Substitutions in a minibinder designed against ribonuclease VapC

The target was ribonuclease VapC from a Gammaproteobacteria bacterium.

Target sequence: MKYMLDTNICIYAIKGGDPHLDQRLDKCETGDLVMSAITLGELETGFAKSRAPDAARQQAAAIFQAVSVAPFDEAAARAFGQVQSAAPAKRGAYDRQIAAHAISLGLPVVTNNERDFEGIPGLNVENWTTSTTTDRGADAQGNQASERPDP

Starting design, a 90-residue minibinder: LKEPLKKPKGFHMERQEVLNFINLAIDELKKIKKETKDKEVKKESKEGIKELKKIRKEFIKDPNASLTETLRRTVNTLVSVQQAIDRANQ

The two are predicted to dock like this:
Amino acid sequence: MKYMLDTNICIYAIKGGDPHLDQRLDKCETGDLVMSAITLGELETGFAKSRAPDAARQQAAAIFQAVSVAPFDEAAARAFGQVQSAAPAKRGAYDRQIAAHAISLGLPVVTNNERDFEGIPGLNVENWTTSTTTDRGADAQGNQASERPDP
Amino acid sequence: LKEPLKKPKGFHMERQEVLNFINLAIDELKKIKKETKDKEVKKESKEGIKELKKIRKEFIKDPNASLTETLRRTVNTLVSVQQAIDRANQ
């Protein structure tokens, strides 16, 4: 395991349209990529809201076949307490849970928006998209950078 | 022989594995098209085969084609046909 994908990156990977993300994903090997069970819960919430939930789930499952789902275990939960103490959530808690999970595994978080993870001690963050680049001539912002399914 | 494993692994795939998956997808849609009695499933299978052949042609032509994007396009085509099958079985 080398990288933990955040929820927005997973959504971008399913929908497509970001060549920079696709190029980075193409360089990954089996076992490199993981998502938190927290991210899976967010994706499943989005599938349930879709007009075609089973089709949306089938798309995601096929694309993420080589991505492990890490359980949110005791080590992740203890790291979450430390993260919440040092950098309390300004909005929802999902970013902090994902960050804590990545810290507990010794992994960087891959995101499309580093600001979501700003100020979290011990977290390494990588951005595999060009969504912040105003040098884009193409529609690199087809997805909202901070958009996630609401509970 | 040091044969690779049998099924696609999602994001990390060898170029040959992606090509094999496209070919298997075409063969599966041809079987569905031949065997189905549902007009919508037949139509979607025909359109899916056409799209997969286009994807395969583009992939063969460009040695630097994204494996992830090619996989995504192939999967989306298969899911569209599966949706027609699901509607026919309701």
């Amino acid at each position: 395991m080398k990288y933990m994908l955040d929820t927005n990156i997973c959504i971008y990977a399913i929908k497509g349209g970001d060549p920079h993300l696709d190029q980075r994903l193409d360089k990954c090997e089996t076992g490199d990529l993981v998502m938190s069970a927290i991210t899976l819960g967010e994706l499943e919430t989005g599938f349930a809201k879709s007009r075609a939930p089973d089709a949306a789930r089938q798309q995601a499952a096929a694309i993420f076949q080589a991505v492990s789902v890490a359980p949110f275990d005791e080590a992740a939960a203890r790291a979450f307490g430390q993260v919440q103490s040092a950098a309390p959530a300004k909005r929802g808690a999902y970013d902090r849970q994902i960050a804590a999970h990545a810290i507990s595994l010794g992994l960087p978080v891959v995101t499309n928006n580093e600001r979501d993870f700003e100020g979290i001690p011990g977290l390494n963050v990588e951005n595999w998209t060009t969504s912040t680049t105003t040098d884009r001539g193409a529609d690199a912002q087809g997805n909202q950078a901070s958009e996630r399914p609401d509970p | 022989l040091k044969e690779p494993l049998k099924k696609p692994k999602g994001f990390h795939m060898e170029r040959q594995e992606v090509l094999n998956f496209i070919n298997l997808a075409i063969d599966e849609l041809k079987k569905i098209k031949k065997e189905t009695k549902d007009k919508e499933v037949k139509k979607e299978s025909k359109e899916g085969i056409k799209e997969l052949k286009k994807i395969r042609k583009e992939f063969i032509k460009d040695p630097n084609a994204s494996l992830t994007e090619t996989l995504r396009r192939t999967v989306n085509t298969l899911v569209s046909v599966q949706q027609a099958i699901d509607r026919a079985n309701q």

All structures and binding outcomes reported here are computational predictions, and none came from an assay.

(1) Under Glu69Leu, the interface was predicted to become much weaker than in the starting design. Glu69, in the binder's fourth helix, lay close to the like charge of target Asp22. Leucine removed that apparent repulsion, yet the variant could not be placed on the target with confidence. A hydrophobic side chain may be poorly suited to this charged spot. The starting sequence remained the working design.

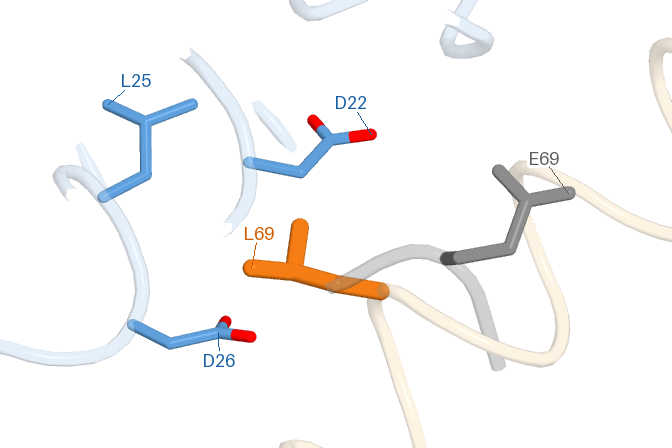
Glu69Leu beside target Asp22, Leu25 and Asp26, with the old side chain in gray, the new one in orange and target residues in blue. Only one of the repeated predictions is pictured each time, with dashes for its possible hydrogen bonds; the text goes by what most predictions agree on, which may be fewer bonds.

(2) The predicted grip of the Asn76Ala variant on the target loosened. Asn76, further along the fourth helix, had formed a hydrogen bond with target Gln59. Alanine has neither the polar group nor the reach to replace it, which may explain why no reliable binding arrangement emerged. Asn76 was kept.

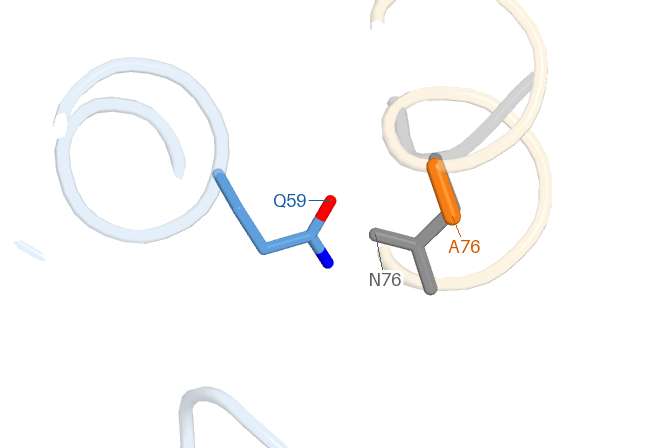
Asn76Ala shown with target Gln59.

(3) Asn76Gln neither helped nor hurt computed binding. Glutamine, which carries the same amide on a longer side chain, rested against target Gln59 without forming the hydrogen bond. That particular bond therefore seemed dispensable as long as a polar side chain stayed in contact. The working design was unchanged.

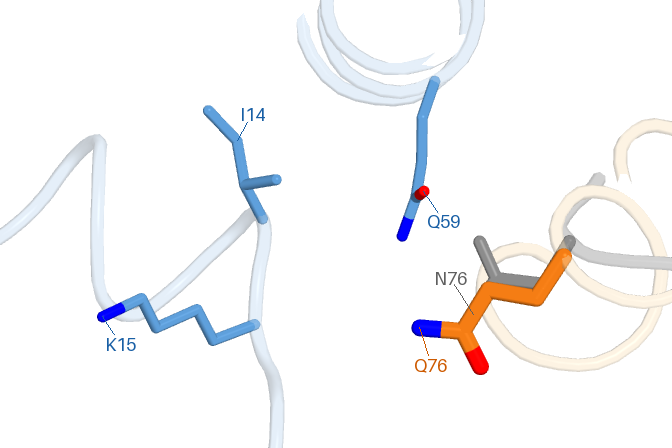
Asn76Gln with target Ile14, Lys15 and Gln59.

(4) With Gln83Ile, the modelled interface became far weaker. Gln83, toward the end of the fourth helix, had lain against target Ala55, and the isoleucine variant had no dependable position on the target. The contacts did not explain so large a loss, since isoleucine would ordinarily be a reasonable neighbour for alanine. Gln83 was retained.

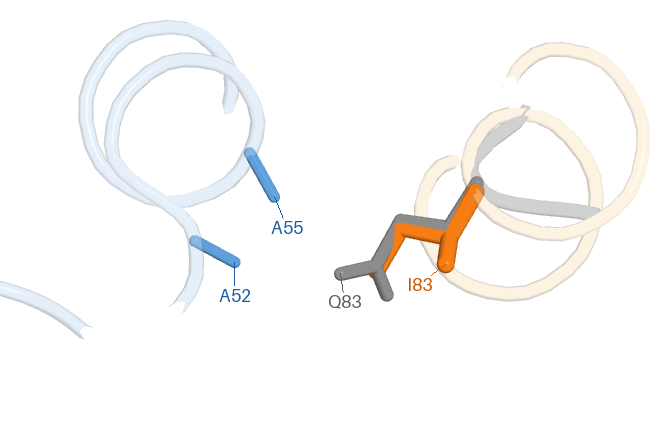
Gln83Ile, laid onto the earlier design's pose, with target Ala52 and Ala55.

(5) The Lys7Glu/Arg72Met/Gln83Ala variant was predicted to hold the target more loosely, and its placement was uncertain. Binder Lys7, in the first helix, had made no persistent contact, while Gln83 had touched target Ala55. Arg72, in the fourth helix, had formed a salt bridge with target Asp22, donated a hydrogen bond to the backbone of Ala13 and lain against Gly16 and Ile63. Methionine can reproduce neither polar interaction, making it a plausible cause, but the three effects could not be separated. None was carried forward.

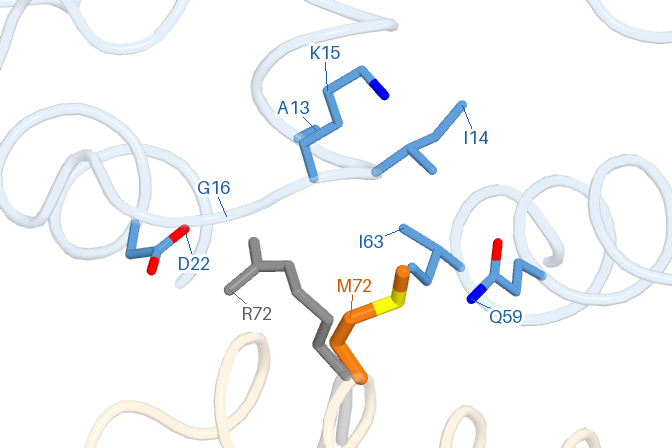
Arg72Met, laid onto the earlier design's pose, among target residues including Ala13, Gly16, Asp22 and Ile63.

(6) Asn76Ile hurt predicted binding severely. The amide that had bonded to target Gln59 gave way to a branched hydrocarbon, and the model no longer settled on a bound arrangement. Taken with the alanine and glutamine variants, this suggested that the position needed polarity and that nonpolar bulk was worse than a small side chain. Asn76 stayed.

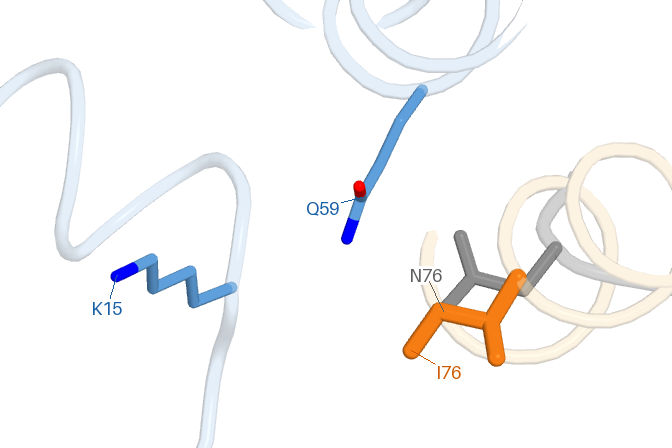
Asn76Ile next to target Lys15 and Gln59.

(7) Under Glu69Arg, the computed interface became neither stronger nor weaker. Reversing the charge might have created a salt bridge with target Asp22, but the arginine only grazed that residue. Because either charge was tolerated where leucine was not, being hydrophilic appeared to matter more here than complementing the target's charge. The working design kept Glu69.

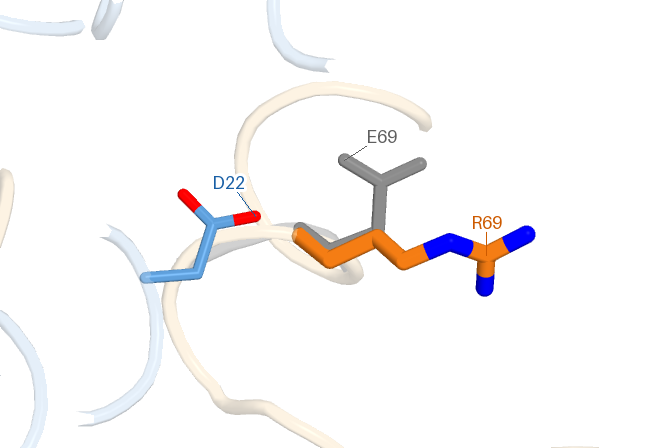
Glu69Arg and target Asp22.

(8) The modelled grip of the Phe11Trp variant neither tightened nor loosened. Phe11, in the loop following the binder's first helix, occupied a hydrophobic patch formed by target Ala13, Leu25, Leu33, Ile63, Phe64 and Val67. Tryptophan lost Ala13, kept the others and reached Cys28 and Ala66. The patch evidently accommodated a larger ring without rewarding it, and the substitution was not adopted.

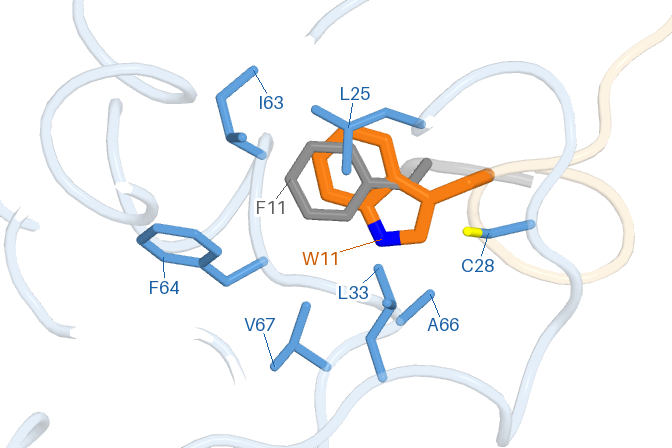
Phe11Trp among target Leu25, Cys28, Leu33, Ile63, Phe64, Ala66 and Val67.

(9) Thr68Lys did great harm to predicted binding. Thr68, near the start of the fourth helix, had rested against target Asp22 and bonded to Asp26 through both its hydroxyl and its backbone. Lysine might seem a good partner for these aspartates, but the variant found no trustworthy fit. A long, flexible side chain probably could not reproduce the threonine's short-range hydrogen bonding. Thr68 was kept.

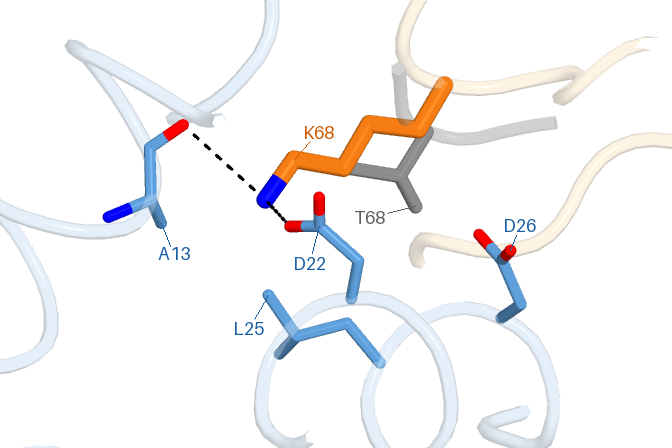
Thr68Lys with target Ala13, Asp22, Leu25 and Asp26.

(10) Under Pro8Ser, the interface was predicted to become stronger. Pro8, in the same binder loop as Phe11, had only brushed target Gln65. Serine lay against target Ala62 and formed a hydrogen bond with its backbone. Elsewhere, binder His12 gained contact with target Thr30, and binder Thr68 with target Leu25. Replacing the rigid proline ring with a small hydrogen-bond donor may have both anchored the loop and let it settle. This variant became the working design.

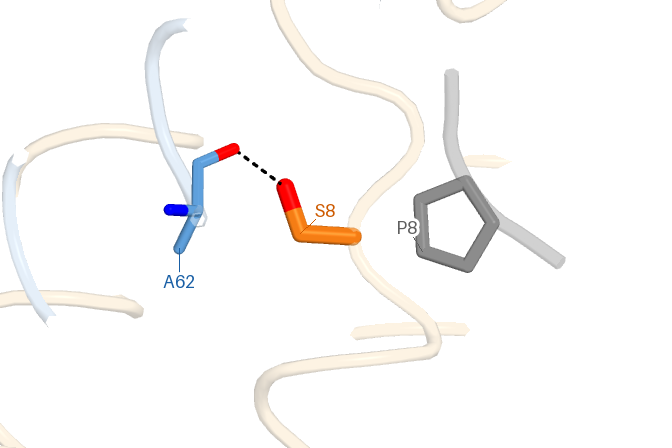
Pro8Ser beside target Ala62.

(11) The Lys2Arg variant held the target about as firmly as the working design in the prediction. Both side chains, at the start of the binder's first helix, made only glancing contact with target Gln58. Exchanging one long, positive residue for another at this peripheral site offered no apparent advantage, and Lys2 remained.

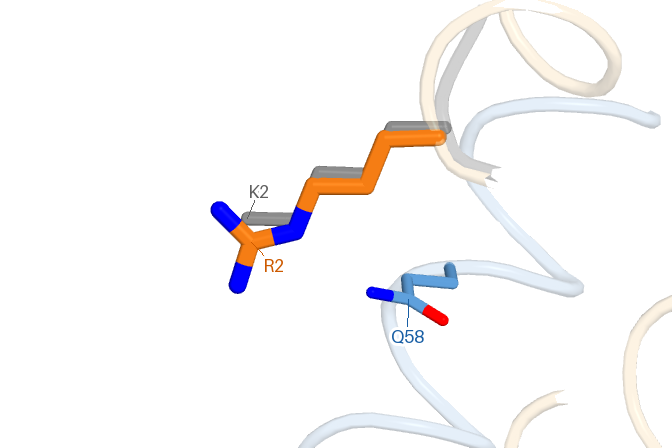
Lys2Arg near target Gln58.

(12) Thr68Glu sharply impaired computed binding. In the working design, Thr68 touched target Asp22 and Leu25 and maintained its hydrogen bonds to Asp26. With glutamate, the binder's position became uncertain. Repulsion from the aspartates could have contributed, but lysine had fared poorly too, so the simpler inference was that the site required a compact side chain with a hydroxyl. The substitution was discarded.

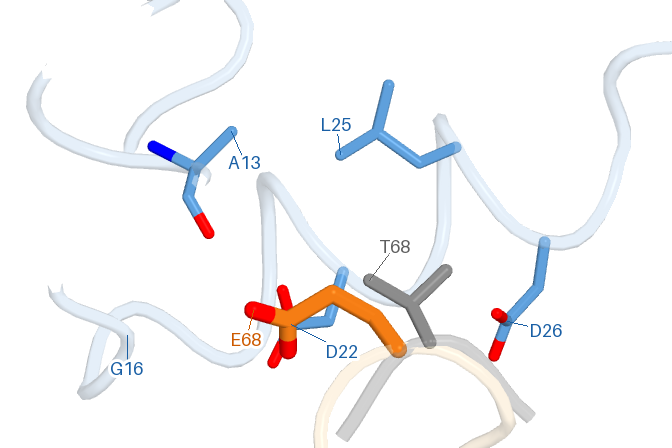
Thr68Glu, laid onto the earlier design's pose, with target Ala13, Gly16, Asp22, Leu25 and Asp26.

(13) With Leu67Ile, the modelled interface was essentially unchanged in strength. Leu67, at the start of the fourth helix, formed a hydrogen bond to target Asp26 through its backbone, and isoleucine did the same. A main-chain interaction would be expected to survive such a conservative exchange. The working design retained leucine.

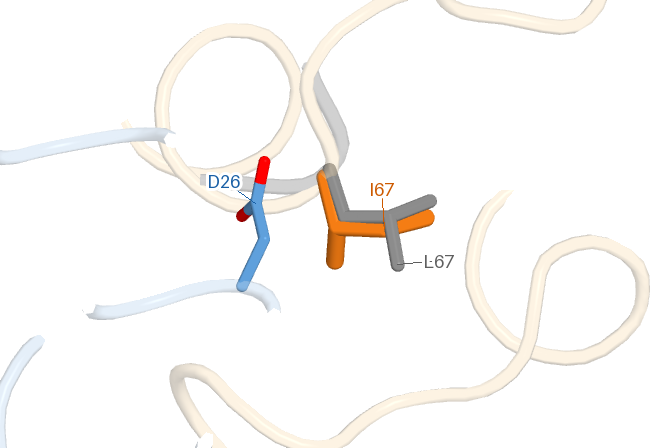
Leu67Ile with target Asp26.

(14) The predicted grip of the Glu69Tyr variant loosened greatly. Tyrosine removed the like-charge pairing with target Asp22 but scarcely reached that residue, much as arginine had. The contacts alone thus did not account for the loss. Across the variants at this position, flexible charged side chains were tolerated and the more hydrophobic leucine and tyrosine were not. Glu69 stayed.

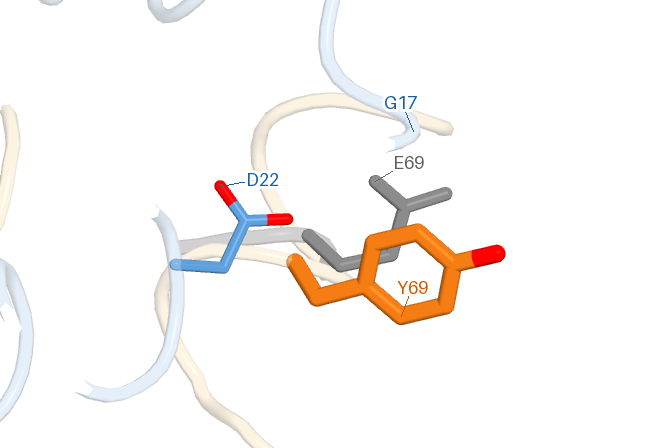
Glu69Tyr near target Gly17 and Asp22.

(15) Leu67Phe neither improved nor impaired modelled binding. The backbone hydrogen bond to target Asp26 persisted, and the aromatic ring added no contact. Together with the isoleucine variant, this indicated that the position contributed mainly through its main chain. The substitution was not carried forward.

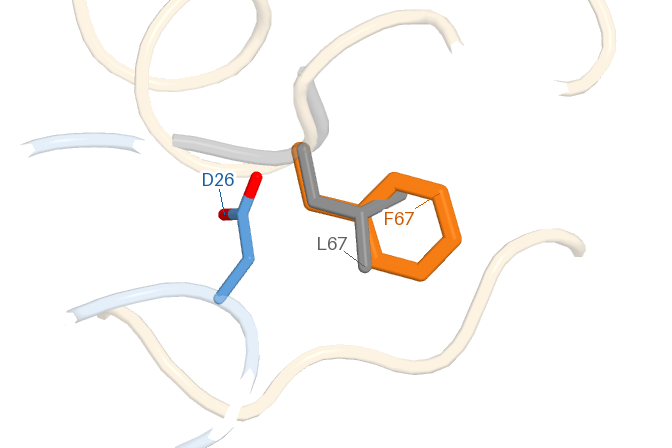
Leu67Phe with target Asp26.

(16) Under Val75Ile, the predicted interface grew neither stronger nor weaker. Val75, midway along the fourth helix, lay against Gln59 and Ala62 on a target helix. Isoleucine preserved both contacts and extended to target Ile63. There appeared to be room for the extra carbon but little benefit from it, and Val75 was kept.

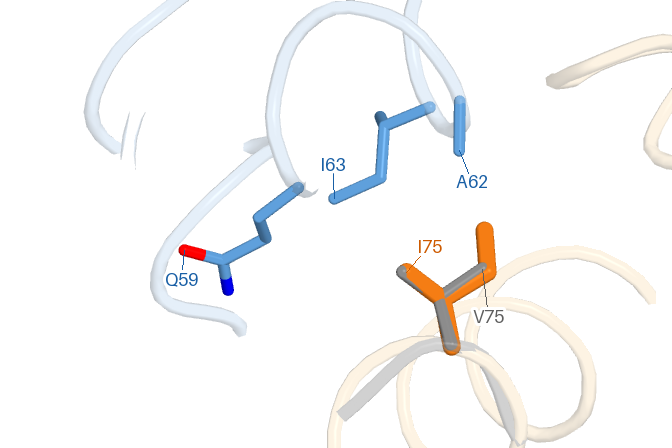
Val75Ile against target Gln59, Ala62 and Ile63.

(17) The computed grip of the Phe11Ile variant tightened. In the working design, Phe11 contacted target Leu25, Ile63, Phe64 and Val67. Isoleucine touched only Leu25 and Ile63, and binder Thr68 lost its contact with target Leu25, but a hydrogen bond formed between the backbones of binder Ile11 and target Ile63. The smaller side chain may have let the loop approach closely enough for this pairing. That would also fit the lack of gain from tryptophan. The variant became the working design.

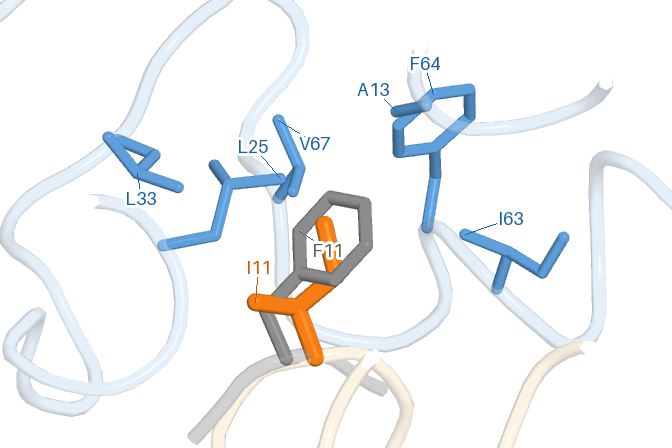
Phe11Ile among target Ala13, Leu25, Leu33, Ile63, Phe64 and Val67.

(18) His12Phe/Glu14Asn/Gln16Lys helped predicted binding. Binder His12, in the loop beside Ile11, had contacted target Glu29, Thr30, Leu33 and Ala66. Phenylalanine kept these and added Cys28 and Val67, plausibly because a nonpolar ring suited this partly hydrophobic surface. Binder positions 14, in the loop, and 16, in the second helix, made no lasting target contact before or after. Binder Val79 gained contact with target Gln58, while Ser8 no longer lay against target Ala62 but kept its hydrogen bond. Phe12 was the likeliest contributor, although no variant isolated it. All three substitutions were adopted.

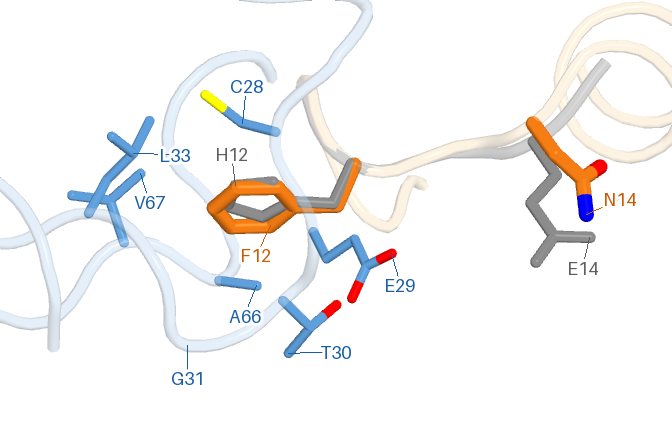
His12Phe and Glu14Asn with target Cys28, Glu29, Thr30, Gly31, Leu33, Ala66 and Val67.

The best design overall carried Pro8Ser/Phe11Ile/His12Phe/Glu14Asn/Gln16Lys. It was predicted to bind far better than the starting design, and its interface was modelled with confidence.

Final design: LKEPLKKSKGIFMNRKEVLNFINLAIDELKKIKKETKDKEVKKESKEGIKELKKIRKEFIKDPNASLTETLRRTVNTLVSVQQAIDRANQ

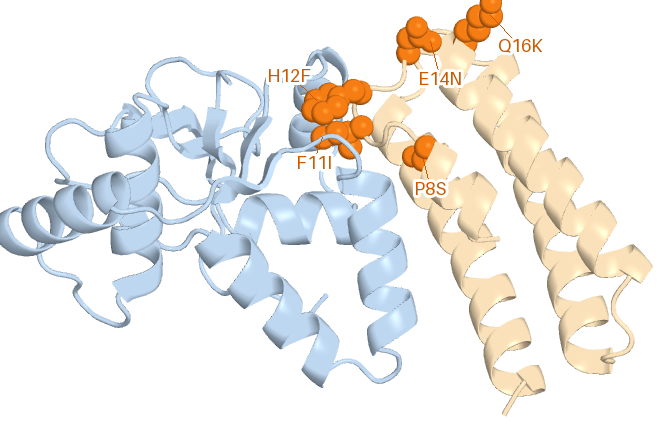
The whole final complex, with the target in pale blue, the binder in pale orange and side chains that differ from the start as orange spheres.

The predictions favored a binder that engaged VapC through a loop and a helix, with all the gains coming from variants that altered the loop. There, they favored serine at position 8, bonded to the backbone of target Ala62, and a medium-sized aliphatic residue at position 11, touching target Ile63 and Val67 and allowing backbone pairing with Ile63. With less certainty, they favored phenylalanine at position 12, spanning target Cys28 to Thr30, Leu33, Ala66 and Val67.

Around the fourth helix, the predictions favored keeping the existing polar network. Binder Ser66, the backbone of Leu67 and the compact Thr68 all bonded to target Asp26. Binder Arg72 linked target Asp22 to the backbone of Ala13, although it was never changed alone. Position 76 suited an amide facing target Gln59, and position 69 a flexible residue of either charge. Binder Val75, Val79 and Gln83 lay along the target helix from Ala55 to Ala62. The substitutions to avoid, by these predictions, were long charged residues at 68, leucine or tyrosine at 69, nonpolar residues at 76 and isoleucine at 83. Extra bulk at 11, 67 or 75 was tolerated but brought no predicted gain.